# A nanobody against a deazaflavin-dependent oxidoreductase

The starting design was a 118-residue nanobody set against a nitroreductase family deazaflavin-dependent oxidoreductase from Microbacteriaceae. Every structure and outcome here was predicted by computer, and none was measured in an experiment.

Target: MPPIERMLADVTGGRMQISSVFVPSLILTTRGAKSGLARDTVLMYTADGYGRAIVAGTNWAAPSHPAWTYNLLAHPEAEITVRGRRYVVRASVIDGDARDRVWRHLESQWPEYRAYERDSGRTARLFLLTLVRKLHG

Starting design: QVQLVESGGGLVQAGGSLRLSCAASGSIRYIYVYGWYRQAPGKERELVAAIILEPGIKYYADSVKGRFTISRDNAKNTVYLQMNSLKPEDTAVYYCAADDVLSSSLYWGQGTQVTVSS

Folding the sequences together gives this model.
Amino acid sequence: MPPIERMLADVTGGRMQISSVFVPSLILTTRGAKSGLARDTVLMYTADGYGRAIVAGTNWAAPSHPAWTYNLLAHPEAEITVRGRRYVVRASVIDGDARDRVWRHLESQWPEYRAYERDSGRTARLFLLTLVRKLHG
Amino acid sequence: QVQLVESGGGLVQAGGSLRLSCAASGSIRYIYVYGWYRQAPGKERELVAAIILEPGIKYYADSVKGRFTISRDNAKNTVYLQMNSLKPEDTAVYYCAADDVLSSSLYWGQGTQVTVSS
Repeated sequence: MPPIERMLADVTGGRMQISSVFVPSLILTTRGAKSGLARDTVLMYTADGYGRAIVAGTNWAAPSHPAWTYNLLAHPEAEITVRGRRYVVRASVIDGDARDRVWRHLESQWPEYRAYERDSGRTARLFLLTLVRKLHG
Repeated sequence: QVQLVESGGGLVQAGGSLRLSCAASGSIRYIYVYGWYRQAPGKERELVAAIILEPGIKYYADSVKGRFTISRDNAKNTVYLQMNSLKPEDTAVYYCAADDVLSSSLYWGQGTQVTVSS
């Protein structure tokens, strides 16, 4: 079965290439924690093997968590859109001892990424997005 | 449809500074990255700096690190390139570029000339 990285290679044709790394981005559609209404956010993600991606709530090093992280905590089933293809995913929190390993993984693609967490003065929320099913297909 | 309009280029002495602006308009909701490219005479176009809008990560080519700063004014949908300590080798046409999650190709501005005299 192809890993999510192979799907990303197909999606990144013609996109901005930063150094030797493509900037993989998606539209994350969450359910508003208070409103219940669909909320779209454009995020960079990091592939983490077959059907898995990591997103980080660094929020430009702002002191507050981004709204989508509250939404995922309240409603962990979400949708992602990548180049017009839609998927249902389930978010799980990355916490504890796994955080350091995950940050090393993120920084292998994007050096100094964790500096945004340090500059924010908070612990950034990290989520693993796991593929549940493909929509429309 | 995305329109990118650069401004701020010109002639400057070595060691001087310039600030380039890129105003973005149109269907910009799903743009995830803006970049500044440059093309010097006789050279291929190269990425100079980029800003990834979420999470706000900035990238710089090695040749400009410590001298150039990319930034964005969210309220004005404008991306800036502050260029300090300019060198003659920074002479180039500078282009603003953007990519969105939905499109298959980059959006480009028309370019602005930067000339650094010794």

Numbering runs sequentially along each chain, without an antibody scheme. The binder's CDR1 lay against target strand residues S25, I27 and V42. CDR2 reached the target's M44 and its aromatic W60, W110, Y113 and Y116, while CDR3 met target residues including R15 and I27. Each variant was built on the best design so far and compared with it.

## Y to K at position 32, I to D at position 57

With these two charges introduced, the variant ranked lower. Binder Y32 had rested on target V23 and S25, and binder I57 on target W110, Y113 and Y116. No reliable pose emerged. Burying aspartate among aromatic rings was plausibly costly, but neither change was tested alone.

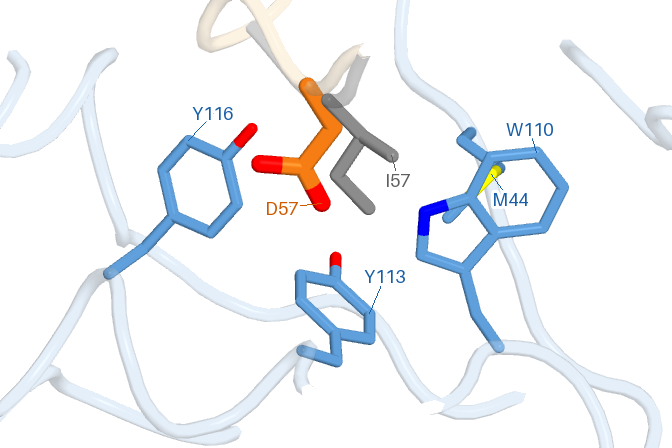
I to D at position 57, overlaid on the earlier pose, with the old side chain gray, the new one orange and target M44, W110, Y113 and Y116 blue. Throughout, dashed lines are the polar contacts of just the one model drawn; the text counts only contacts that most of the models share.

## I to V at position 51

Valine left predicted affinity about the same. Both side chains touched target W60, suggesting that isoleucine's extra carbon added little. Isoleucine stayed.

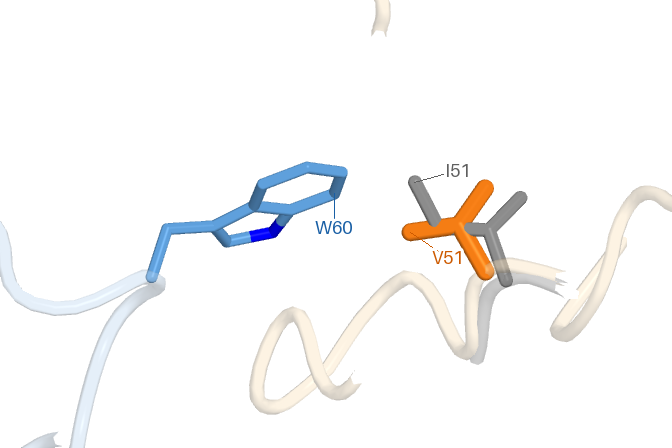
I to V at position 51, beside target W60.

## P to N at position 55, I to M at position 57

This CDR2 pair made a better predicted binder, and both changes were kept. Binder N55 preserved the backbone hydrogen bond with target W60 but gave up proline's packing against target M44 and Y113. Binder M57 retained isoleucine's three aromatic partners and also reached target M44. Nearby, binder E54 gained a backbone hydrogen bond to target W60. Flexible methionine may have fitted the rings better, though this comparison could not divide the credit.

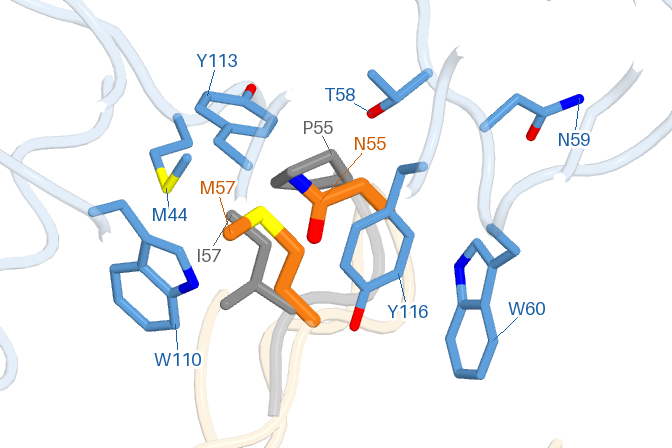
P to N at position 55 and I to M at position 57, with target M44, W60, W110, Y113 and Y116.

## I to T at position 28

Predicted affinity was lower with threonine, so isoleucine remained. Neither residue made lasting contact with the target. Binder I52 lost its contact with target W110, but the connection to this change was unclear.

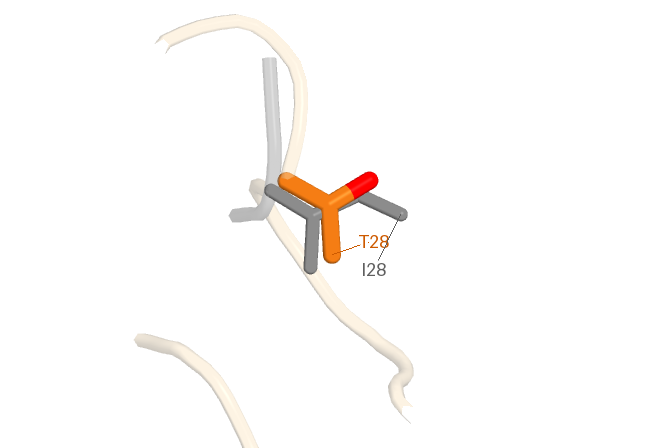
I to T at position 28, with no target residue close enough to show.

## Y to N at position 32

Asparagine improved the modelled interface greatly and was carried forward. Tyrosine had lain against target V23, S25 and V42, hydrogen bonding to the V23 backbone. Asparagine kept the latter two contacts and bonded to S25 instead, while binder V33 settled against target V23. A small amide probably suited the serine and left its neighbor room to pack.

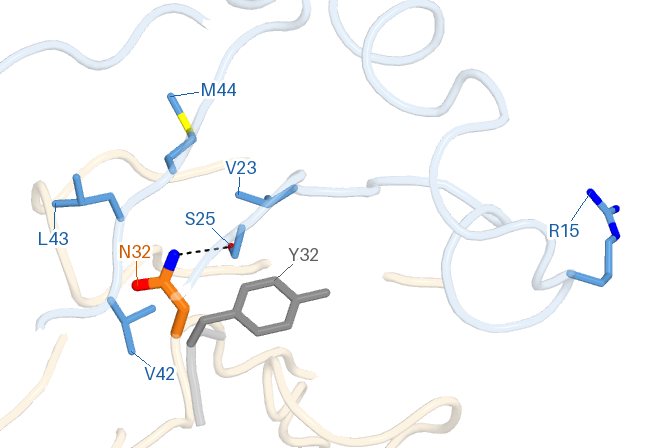
Y to N at position 32, near target V23, S25 and V42.

## G to N at position 56

This variant was a poorer predicted binder, and glycine stayed. Asparagine retained the backbone hydrogen bond to target Y116 and added contact with target W60. However, W60 lost its packing with binder I51 and its backbone bond with binder N55, and binder V101 left target V42. The added side chain apparently displaced more useful interactions than it supplied.

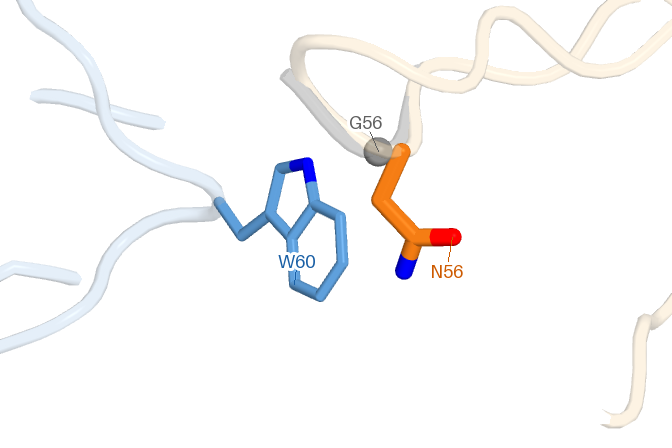
G to N at position 56, beside target W60.

## Y to T at position 30, G to N at position 56

Together, these changes ranked far lower and were dropped. Binder Y30 had covered target I27 and V42, which threonine only grazed, and the pose shifted. The losses seen with binder N56 recurred. Since asparagine alone had cost less, removing the tyrosine ring probably added to the damage.

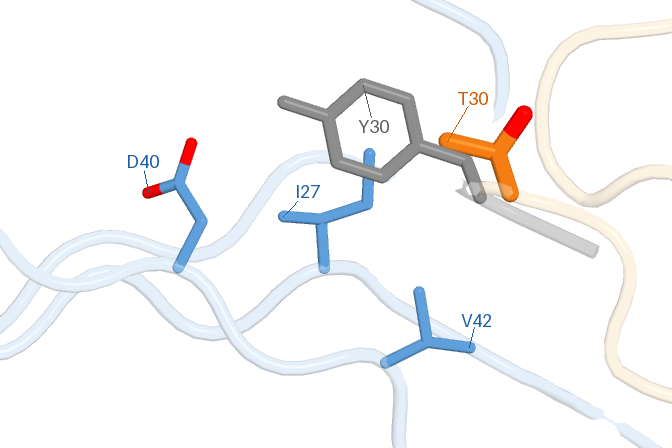
Y to T at position 30, with target I27, D40 and V42.

## E to K at position 54, M to F at position 57

Predicted affinity was much lower with this pair, and neither was kept. Binder E54 had touched target V42 and L43 and hydrogen bonded to the target's M44 backbone, while binder M57 sat among the aromatics. The variant could not be placed reliably, leaving charge reversal and a rigid ring as possible causes.

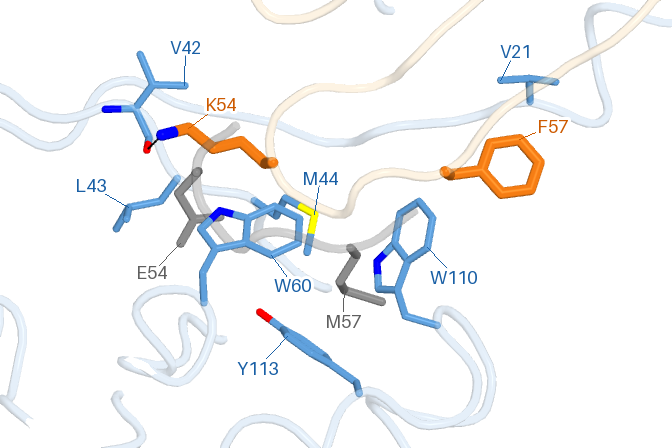
E to K at position 54 and M to F at position 57, near target V42, L43, M44, W110 and Y113.

## E to Y at position 54, S to D at position 103

The result was a far poorer predicted binder, which was set aside. Binder S103 had no stable partner, whereas binder E54 had bonded to target M44 and W60. That made losing glutamate the likelier cause, although no dependable pose was available to support the inference.

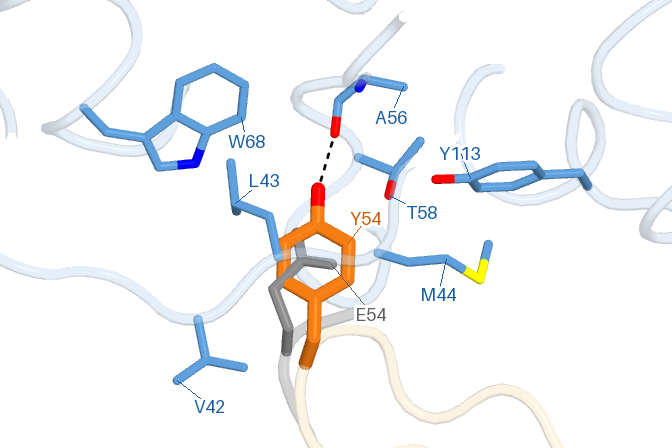
E to Y at position 54, with target V42, L43 and M44 among its neighbors.

## Y to I at position 30, S to Q at position 104

The modelled interface deteriorated, and both changes were discarded. Glutamine reached target R83, where serine had held no lasting contact. Isoleucine, however, scarcely met target I27 and V42, and binder V101 lost V42 too. Like threonine, it seemed too short to replace the ring.

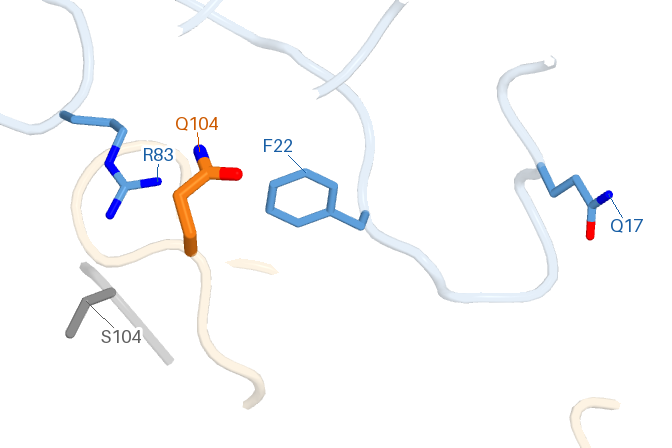
S to Q at position 104, with target Q17, F22 and R83.

## Y to W at position 30, G to W at position 56

The double tryptophan variant ranked much lower and went no further. Binder Y30 had packed against the target's strands, and binder G56 had bonded to target Y116. Without a trustworthy new pose, crowding remained only a plausible explanation.

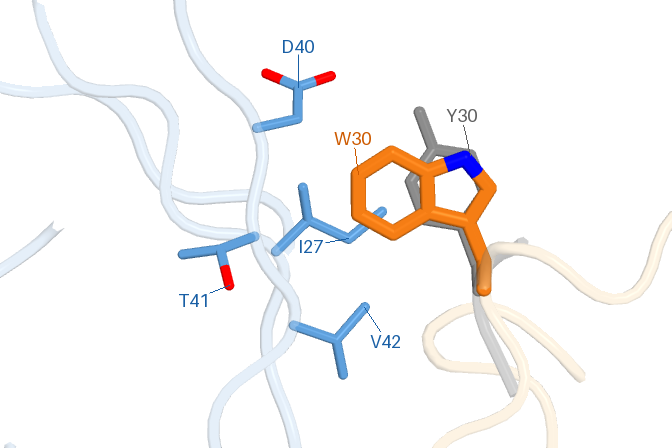
Y to W at position 30, overlaid on the earlier pose, with target I27, D40, T41 and V42.

## V to I at position 33, G to D at position 56

Predicted affinity fell sharply, so neither change survived. Isoleucine met target V23 as valine had. Aspartate leaned on target W60, and despite gains elsewhere, the same three contacts vanished as with asparagine. This again suggested that a side chain at binder position 56 disturbed the loop, though isoleucine could have contributed.

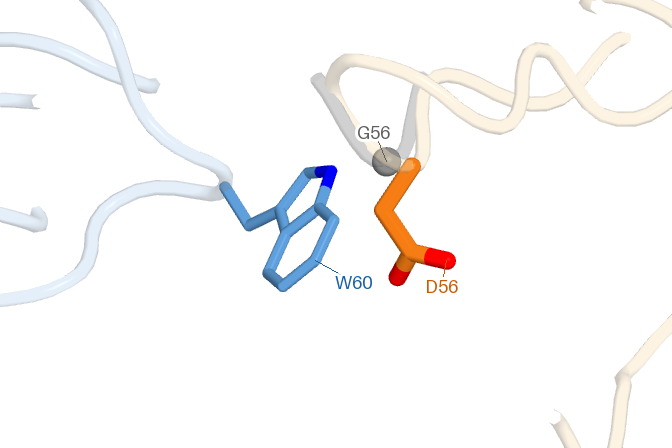
G to D at position 56, beside target W60.

## Y to K at position 59

Lysine gave a much poorer predicted binder, and tyrosine was retained. The ring had rested on target V21, while lysine found no steady partner. Binder N55 also lost its backbone bond with target W60, so the ring's hydrophobic packing may have helped seat CDR2.

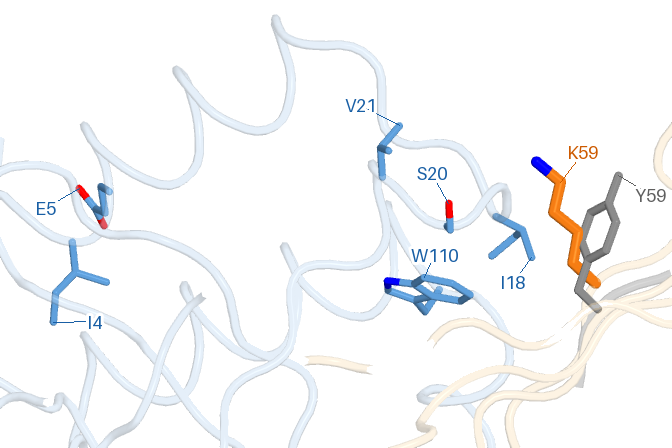
Y to K at position 59, near target I18, S20, V21 and W110.

## M to I at position 57

On restoring isoleucine, the modelled interface deteriorated severely, so methionine stayed. Isoleucine touched the same three target aromatics and even added a backbone hydrogen bond to target Y116, but the bond between binder N55 and target W60 disappeared. Branching near the backbone may have distorted this version of the loop.

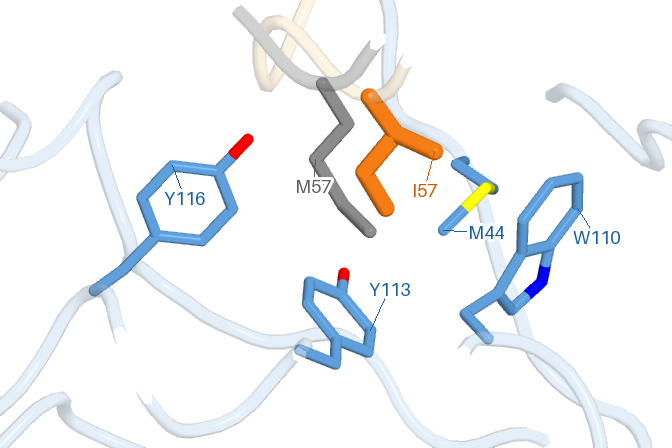
M to I at position 57, with target M44, W110, Y113 and Y116.

## N to I at position 55

Isoleucine here ranked far lower and was not adopted. It gained packing against target M44 and Y113 but lost asparagine's backbone bond with target W60. Binder I51 and E54 also parted from target W60 and V42, respectively. Loop geometry seemed to matter more than added hydrophobic surface.

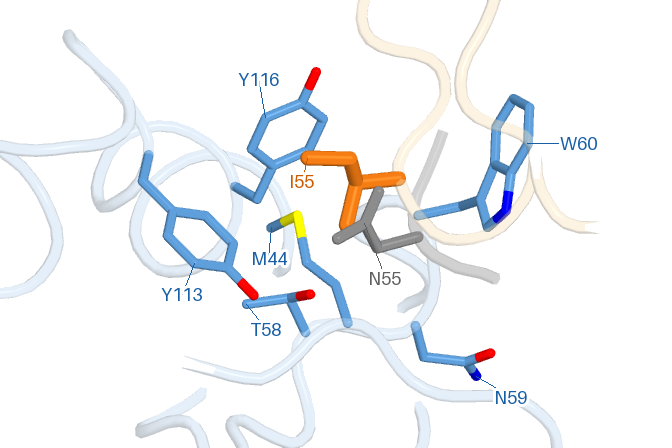
N to I at position 55, near target M44, W60 and Y113.

## Y to T at position 34, D to A at position 99

Predicted affinity was higher, and both changes were kept. Neither residue at binder position 34 engaged the target steadily. Binder D99 had also lacked a stable partner in the best design so far, whereas alanine nestled against target V21 and F22. Binder V33 and Y37 joined in on V21, and binder R72 reached target W60, although binder N32 stopped packing against target S25. Removing a charge beside a hydrophobic patch plausibly helped, but threonine's share was unknown.

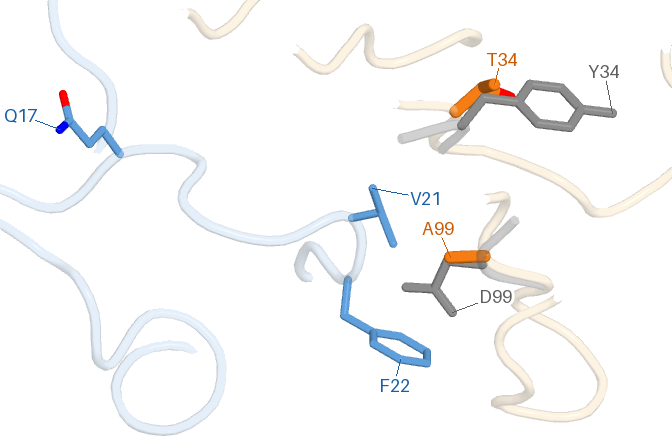
D to A at position 99 and Y to T at position 34, with target Q17, V21 and F22.

## The final design and what the target favored

That variant was the overall best, a far better predicted binder than the start, with a confidently modelled interface. It carried N32, T34, N55, M57 and A99.

Final design: QVQLVESGGGLVQAGGSLRLSCAASGSIRYINVTGWYRQAPGKERELVAAIILENGMKYYADSVKGRFTISRDNAKNTVYLQMNSLKPEDTAVYYCAAADVLSSSLYWGQGTQVTVSS

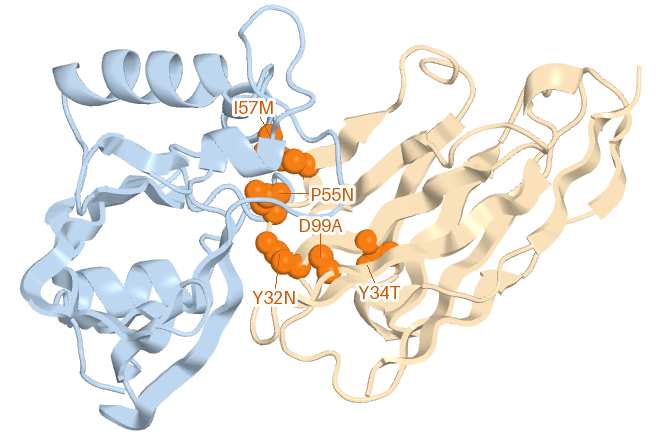
The final complex, with the target pale blue, the binder pale orange and side chains differing from the start as orange spheres.

Along the target's strands, the predictions favored a binder with tyrosine at position 30 over target I27 and V42, and a small amide at position 32 bonding to target S25. Beside target V21 and F22, they favored small, nonpolar alanine at position 99, tested only alongside threonine at position 34.

In the binder's CDR2, they favored E54 bonding to the target's M44 backbone, N55 holding the target's W60 backbone, glycine at position 56, flexible M57 among the aromatics and an aromatic Y59 against the target loop around I18 to V21.

The predictions argued against shortening position 30, adding a side chain at 56, and placing isoleucine at 55 or 57, lysine at 59 or threonine at 28. Replacing binder E54 also looked unfavorable, though it was only tried in pairs. New contacts were no guarantee of progress: every variant seen to lose the backbone bond between binder N55 and target W60 ranked lower.